Biochemist: The target is an S-adenosyl-L-methionine-dependent methyltransferase from Mycobacteriaceae, with this sequence: MPRTDNDSWDITQSVGSTALGVAAARAAETESENPLINDPFARVFVDAAGAGMWSIYADPALLAKAVEIEPEVRTQTQLMVDFMATRTAFFDEFFLGAADAGVRQVVILASGLDARSWRLPWPDGTVVYELDQPKVLDFKTATLRDHGADPTAQLVTIPIDLRQDWPKALQD

The starting antibody Fv, numbered sequentially along each of its heavy and light chains, is: VH: EVQLVESGGGLVQPGGSLRLSCAASGFTFSNYNIHWVRQAPGKGLEWVARIQVRGRYTRYADSVKGRFTISADTSKNTAYLQMNSLRAEDTAVYYCSRDYGTYRFALDVWGQGTLVTVSS VL: DIQMTQSPSSLSASVGDRVTITCRASQDVYTFLAWYQQKPGKAPKLLIYSARRLQSGVPSRFSGSRSGTDFTLTISSLQPEDFATYYCQQTYKLPLTFGQGTKVEIK

The two are predicted to dock like this:
Amino acid sequence: MPRTDNDSWDITQSVGSTALGVAAARAAETESENPLINDPFARVFVDAAGAGMWSIYADPALLAKAVEIEPEVRTQTQLMVDFMATRTAFFDEFFLGAADAGVRQVVILASGLDARSWRLPWPDGTVVYELDQPKVLDFKTATLRDHGADPTAQLVTIPIDLRQDWPKALQD
Amino acid sequence: EVQLVESGGGLVQPGGSLRLSCAASGFTFSNYNIHWVRQAPGKGLEWVARIQVRGRYTRYADSVKGRFTISADTSKNTAYLQMNSLRAEDTAVYYCSRDYGTYRFALDVWGQGTLVTVSS
Amino acid sequence: DIQMTQSPSSLSASVGDRVTITCRASQDVYTFLAWYQQKPGKAPKLLIYSARRLQSGVPSRFSGSRSGTDFTLTISSLQPEDFATYYCQQTYKLPLTFGQGTKVEIK
């Protein structure tokens, strides 16, 4: 396994690009007229990363240009935004329902660029463990800190190499 | 009813200290951020400080860093602004206000304000 | 820091007039903008959040809009209770910053 690939990896490469696409879709939904979700941090990640393939979801002017070339892009983009919004709302409801039932320790594997630990109203005493690649966790936490945002639960980040035994890392 | 009530304002000499209180009622205090925003006489609004009550994370405007300390006591549902090394330019009405996590930067409830005058 | 520039600094209007106040951000703040109303001797009151969403209890004659970094507060038909000073505030990034205010006066 190439050791140096992780050292040169940035958030805009393959796995990070997918996470930015999902974040851009959440930002588009949040900024829409009647949003299903409210993720004020999704835009912060998109802004910090700059332009890329994900921009089609989060930049209305770029979408308008793409639609002029290929009208079906409007429908495809909207379906992706709607899907991500529905998925986000479902998981938000799941996490808050578990918290209402008394759960105070939460593990999120491959947390990506969803800022649940910052944006959900976690009850007192909640600890959220976020497991992901070091560069994803570093980008998320540094970007939100620089923006003046802080978690609403006790956040424990556990950076992992996806080839390693992440259950053992959680136990540490 | 949701309420924020400031107290502790008054006249103080330059270099002096003053502690403002913001008593909260009608909502779950720990779910919110508490902000201090000030308004000099005849002037606009200036953000001063914020505390995220649950996590106790604090942020400050550059003009007050090192001199002002925001804090909260959840057992009393009260936030505080400790103001040290006061200067004439700190003269203002001080408002406390709140935001909620999902719209954490919109200030939906404000107190009535308390006047701080820094004068020789 | 993100600077918020309001215009006009004041305006005179009659009851029933359509009033428009503008606010420009020094950088993109997307939809993260709030509008407040302040009457003399009183605390500010939230009118609009997320650029165009009406706060609960605020009359429907108030509306907000965005074009890029330009934001507009509109009062469709000015009422006697609307004579006040209005502030915009970006809600995107700390430090929170306000426009300098727009005073709406009776003509």

Structural biologist: However plausible they look, all the structures and binding effects here are computed, not measured.

Biochemist: What happens with light R52K in CDR-L2 together with light Y92R in CDR-L3?

Structural biologist: The pair is predicted to destabilize the complex, so the start remains the running best. Light Arg52 originally hydrogen-bonds to the backbone of target Glu31 and Ser32. Light Tyr92 rests against target Val44 and His147 and hydrogen-bonds to Asp47 and the His147 backbone. The mutant has no reliable pose, and neither mutation can be blamed alone.

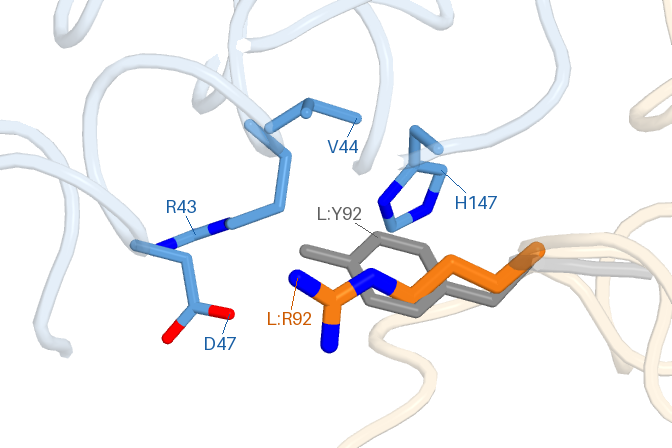
Light Y92R overlaid on the earlier design's pose, with the old side chain gray, the new one orange, and target Arg43, Val44, Asp47 and His147 blue. Here and below, any dashes link polar atoms that lie close in one sampled model; the text goes by what most predictions agree on, which may be fewer bonds.

Biochemist: What about heavy G101Q, in CDR-H3?

Structural biologist: This is predicted to stabilize the complex and becomes the running best. Glycine has no lasting contact, whereas glutamine reaches target Thr152, and heavy Tyr103 gains a hydrogen bond to the target's His147 backbone. The added side chain probably fills unused space at the interface.

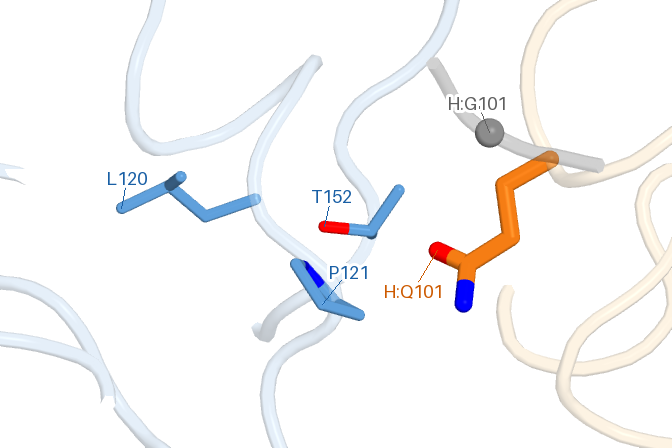
Heavy G101Q with target Leu120, Pro121 and Thr152.

Biochemist: And light Y92R by itself, on that background?

Structural biologist: It is predicted to destabilize the complex greatly, and is dropped. Again the antibody cannot be placed with confidence. Arginine could in principle pair with target Asp47, but apparently cannot replace a ring that lies against Val44 and His147 while offering a hydroxyl to that acid.

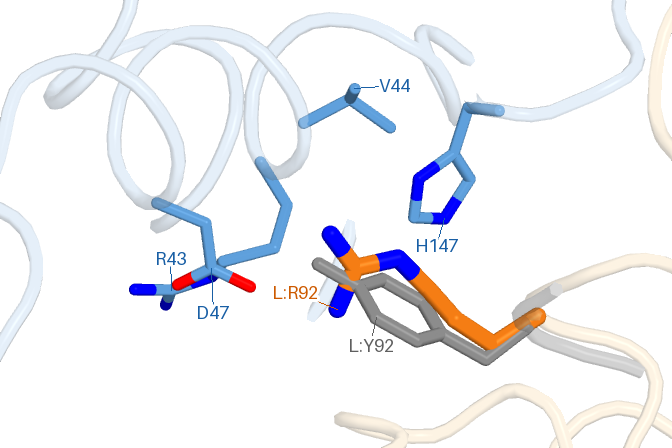
Light Y92R overlaid on the earlier pose, beside target Arg43, Val44, Asp47 and His147.

Biochemist: How does heavy Q52H in CDR-H2 fare alongside light T31Y in CDR-L1?

Structural biologist: Together they are predicted to destabilize the complex severely, and neither is kept. Heavy Gln52 hydrogen-bonds to the backbone of target Asp150 and Pro151, while light Thr31 touches target Glu31. Either new ring might fit poorly, but without a dependable pose the cause stays open.

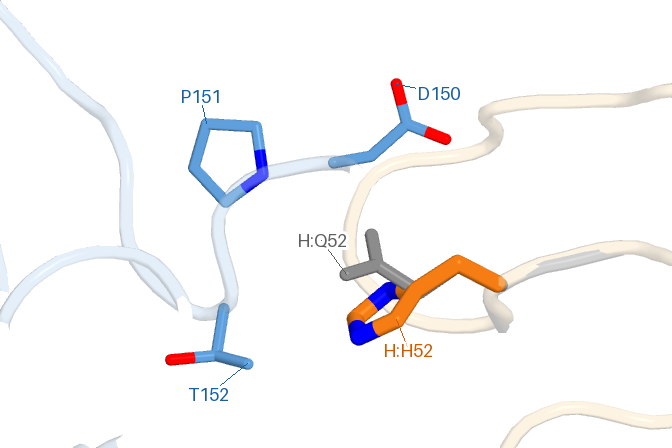
Heavy Q52H overlaid on the earlier pose, near target Asp150, Pro151 and Thr152.

Biochemist: What does heavy R54K do in CDR-H2?

Structural biologist: Lysine is predicted to stabilize the complex and is carried forward. It keeps the hydrogen bond to the target's Trp122 backbone but gives up arginine's packing against Pro123 and Asp124. Light Leu94 gains a backbone hydrogen bond with target His147, while heavy Tyr103 and Arg104 lose their bonds to that residue and heavy Tyr100 leaves target Pro121. These contacts do not readily explain the gain.

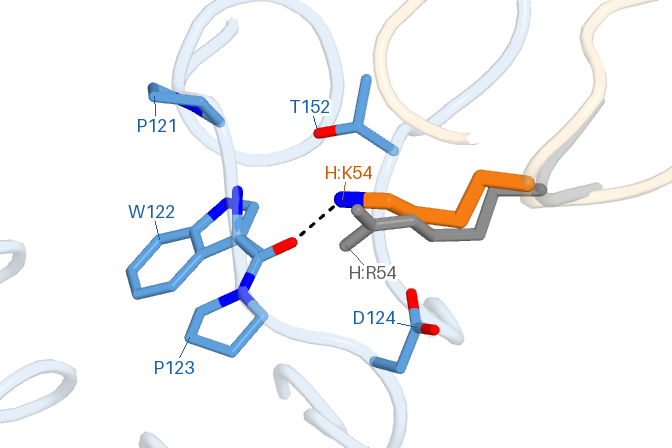
Heavy R54K with target Trp122, Pro123 and Asp124.

Biochemist: Suppose heavy Q101G puts the glycine back?

Structural biologist: The reversal is predicted to destabilize the complex, so glutamine stays. Contact with target Thr152 disappears, and glycine only grazes Trp118. New contacts elsewhere, including a hydrogen bond from heavy Ser30 to target Asp124, seem insufficient to compensate.

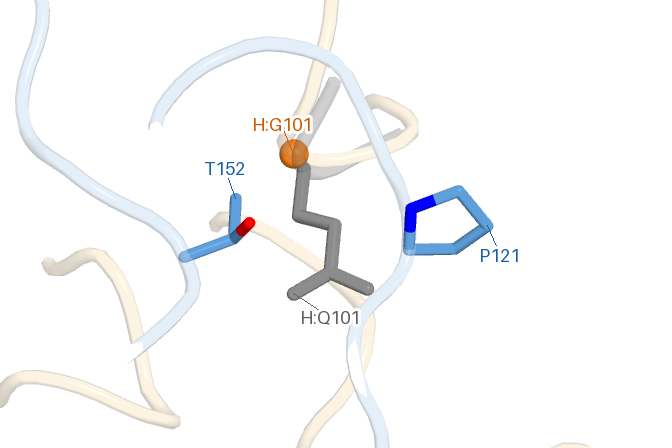
Heavy Q101G with target Pro121 and Thr152.

Biochemist: What is the effect of light Y30D, in CDR-L1?

Structural biologist: It is predicted to destabilize the complex sharply and is set aside. The tyrosine lies against target Arg43 and Asp47 and hydrogen-bonds to the latter. The mutant's pose is uncertain, but aspartate removes the ring and would plausibly put a negative charge beside that target acid.

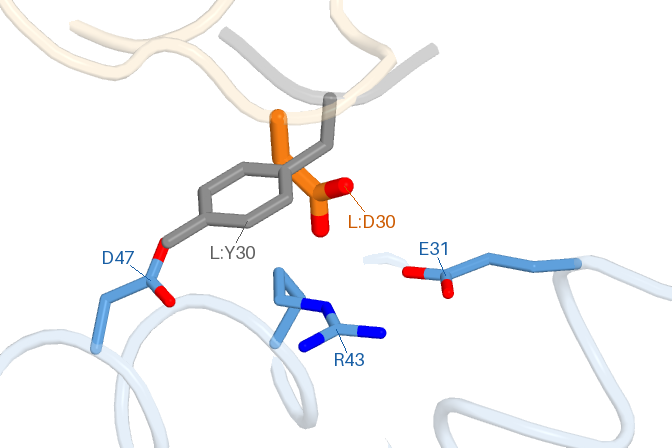
Light Y30D with target Glu31, Arg43 and Asp47.

Biochemist: And heavy K54M?

Structural biologist: Methionine is predicted to destabilize the complex greatly, so lysine remains. It touches target Asp124 but loses the hydrogen bond to the Trp122 backbone. Heavy Gln101 also shifts from target Thr152 toward Phe41, Trp118 and Asp150. I infer that this site prefers a positively charged hydrogen-bond donor, which both lysine and arginine supply.

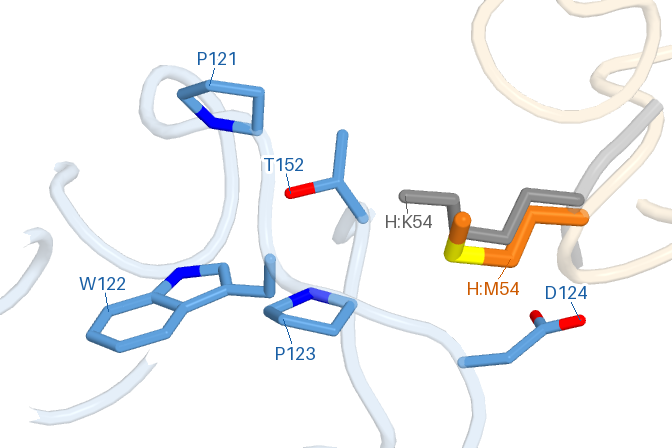
Heavy K54M with target Trp122, Asp124 and Thr152.

Biochemist: How about light Y92T with its CDR-L3 neighbor, light K93H?

Structural biologist: This mutant is predicted to destabilize the complex strongly, leaving the running best unchanged. Both original residues lean on target His147, and the tyrosine also engages Val44 and Asp47. No trustworthy pose emerges. Threonine may be too short to span that patch, though its effect cannot be separated from the histidine's.

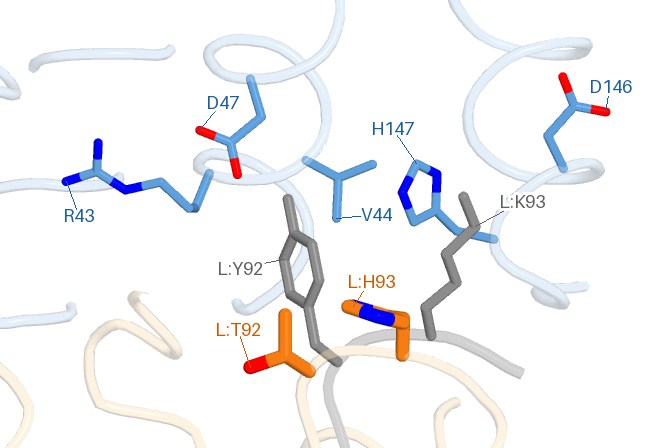
Light Y92T and K93H with target Val44, Asp47 and His147.

Biochemist: What comes of light F32Y, in CDR-L1?

Structural biologist: The added hydroxyl is predicted to stabilize the complex, giving a new running best. The ring stays against target Pro40, though its Arg43 contact drops away here. Light Tyr92 picks up target Arg43 and a backbone hydrogen bond to His147, and heavy Tyr100 returns to target Pro121. The new hydroxyl shows no hydrogen bond to the target, so the benefit may be indirect.

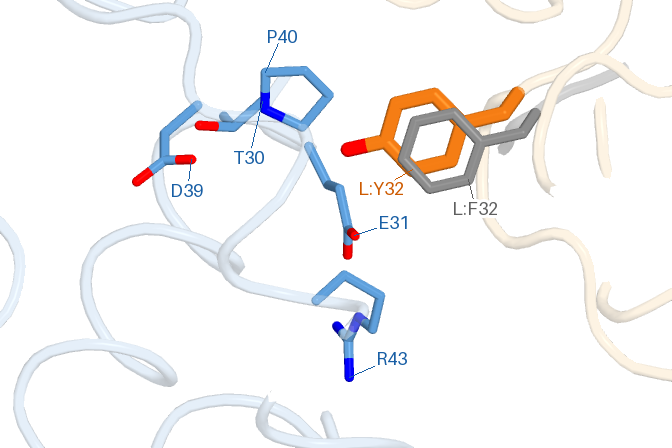
Light F32Y with target Asp39, Pro40 and Arg43.

Biochemist: What about heavy Y103G, in CDR-H3?

Structural biologist: Predicted stability is about the same, and the tyrosine is retained. Glycine gives up the contact with target Asn38, heavy Tyr100 and Thr102 leave target Pro121, and light Tyr92 loses its backbone bond to target His147. This ring seems to contribute little overall.

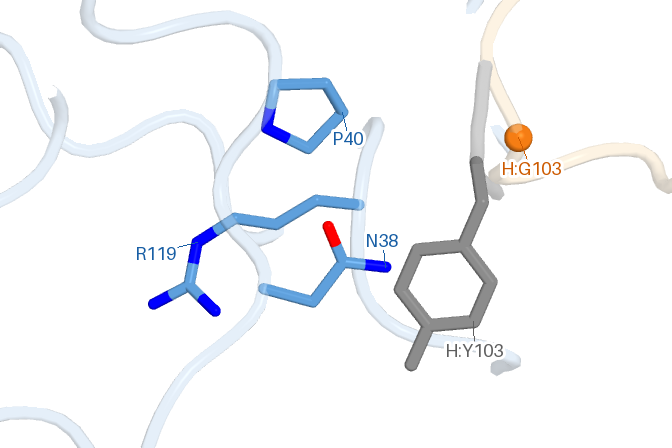
Heavy Y103G with target Asn38, Pro40 and Arg119.

Biochemist: How does light Y92D compare with the running best?

Structural biologist: It is predicted to destabilize the complex severely and is discarded. Aspartate keeps the backbone hydrogen bond to target His147 but loses the bond to Asp47 and the packing against Arg43, Val44 and His147. Contacts in CDR-H3 rearrange too. Repulsion from target Asp47 may contribute, but since arginine also fares badly, the missing phenol ring is the likelier common cause.

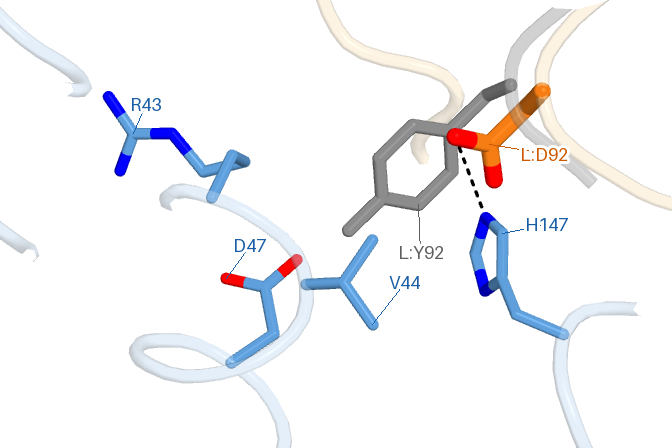
Light Y92D with target Arg43, Val44, Asp47 and His147.

Biochemist: And heavy R50Y, in CDR-H2?

Structural biologist: The complex is predicted to be about as stable as before, so arginine stays. Both residues hydrogen-bond to the target's Gly148 backbone. Tyrosine replaces the salt bridge to target Asp150 with a hydrogen bond, which suggests that a neutral donor can serve here.

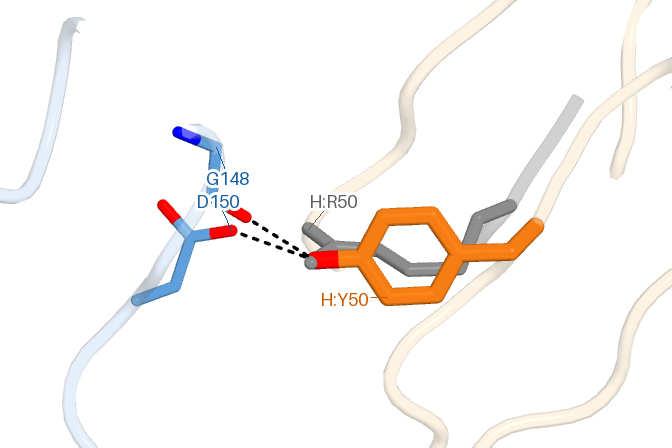
Heavy R50Y with target Gly148 and Asp150.

Biochemist: What happens when heavy R104M in CDR-H3 joins light T31I in CDR-L1?

Structural biologist: The combination is predicted to stabilize the complex, and both are carried forward. Methionine keeps arginine's packing against target Pro40 and Phe41 but loses its His147 contacts. Isoleucine touches target Glu31, as threonine does. Among other shifts, heavy Gln101 trades target Thr152 for Phe41 and a hydrogen bond to the Trp118 backbone. An uncharged chain may suit the nonpolar proline and phenylalanine, but neither mutation can take the credit alone.

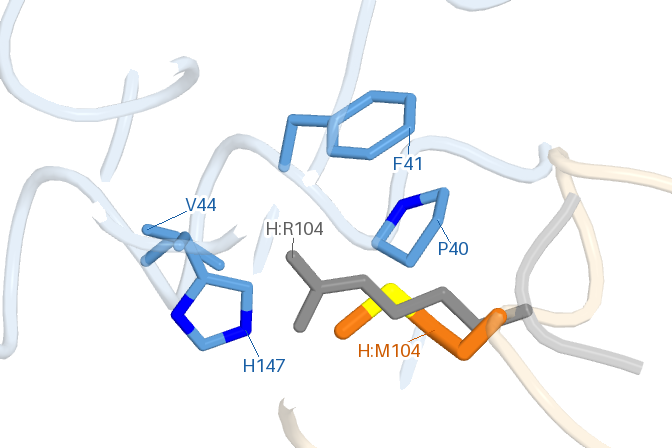
Heavy R104M with target Pro40, Phe41, Val44 and His147.

Biochemist: What does heavy Y100P do in CDR-H3?

Structural biologist: It is predicted to leave stability essentially unchanged and is not adopted. By now the tyrosine only brushes target Pro121, and proline makes no persistent contact. Heavy Thr102 loses its contact with target Arg119, apparently at little cost.

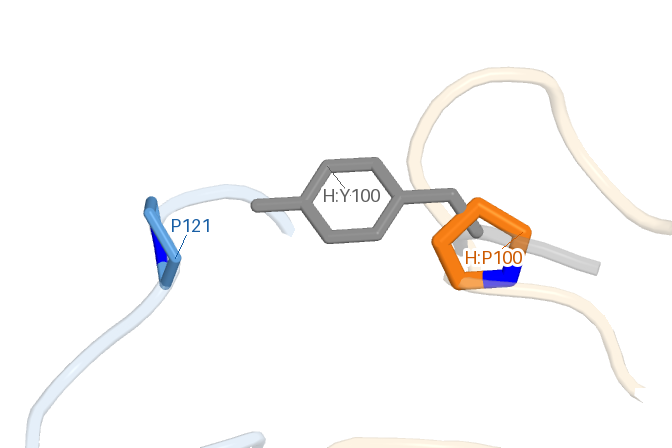
Heavy Y100P with target Pro121.

Biochemist: And heavy K54R, restoring the arginine?

Structural biologist: Little change in stability is predicted, so lysine is kept. In this background both residues hydrogen-bond to the target's Trp122 backbone and form a salt bridge with Asp124. Arginine also rests against Asp124 and bonds to the Thr152 backbone, while heavy Gln52 loses its packing against target Asp150. Lysine's earlier advantage seems to depend on its surroundings.

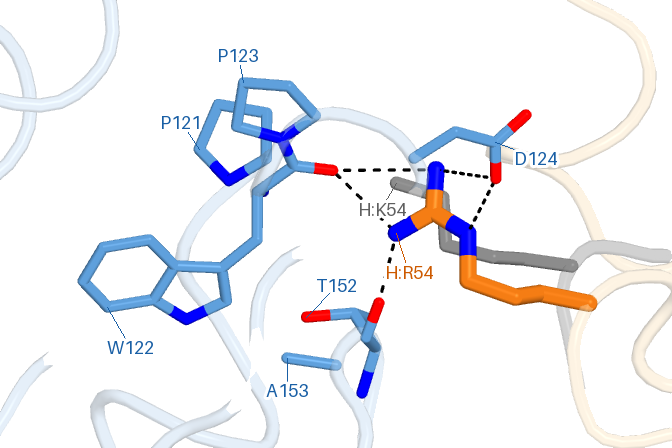
Heavy K54R with target Trp122, Asp124 and Thr152.

Biochemist: Which design is best overall?

Structural biologist: The one carrying heavy R54K, G101Q and R104M with light T31I and F32Y. Together these are predicted to stabilize the complex greatly relative to the start, with a confidently modelled interface. Its sequence is: VH: EVQLVESGGGLVQPGGSLRLSCAASGFTFSNYNIHWVRQAPGKGLEWVARIQVKGRYTRYADSVKGRFTISADTSKNTAYLQMNSLRAEDTAVYYCSRDYQTYMFALDVWGQGTLVTVSS VL: DIQMTQSPSSLSASVGDRVTITCRASQDVYIYLAWYQQKPGKAPKLLIYSARRLQSGVPSRFSGSRSGTDFTLTISSLQPEDFATYYCQQTYKLPLTFGQGTKVEIK

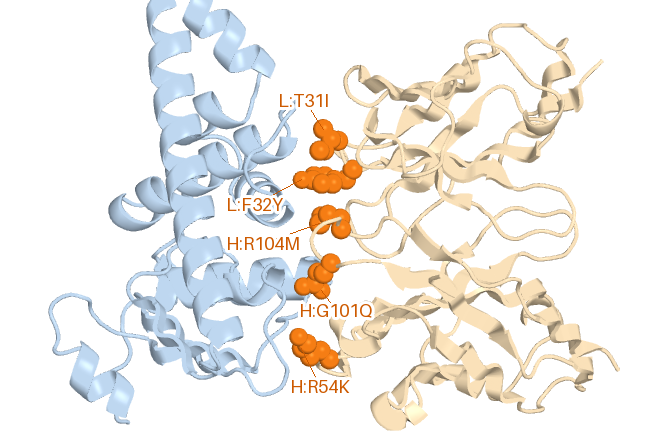
The whole final complex, with the target pale blue, the binder pale orange and side chains that differ from the start as orange spheres.

Biochemist: So what does this target want from a binder?

Structural biologist: The predictions favor tyrosines at light 30 and 92, whose rings cover the patch around target Arg43 while hydrogen-bonding to Asp47, and another at light 32 against target Pro40. At heavy 54 they favor lysine or arginine, facing the target's Trp122 backbone and Asp124. Heavy Arg50, Gln52 and Arg59 supply polar contacts around target Asp150, although tyrosine also serves at heavy 50. Glutamine is preferred to glycine at heavy 101, where it can reach target Phe41 and nearby backbone. Heavy Met104, against target Pro40 and Phe41, is favored jointly with light Ile31, while heavy 100 and 103 each tolerate losing their rings.

The predictions argue against aspartate at light 30, aspartate or arginine at light 92, and methionine at heavy 54. They also disfavor light Y92T paired with light K93H, and heavy Q52H paired with light T31Y.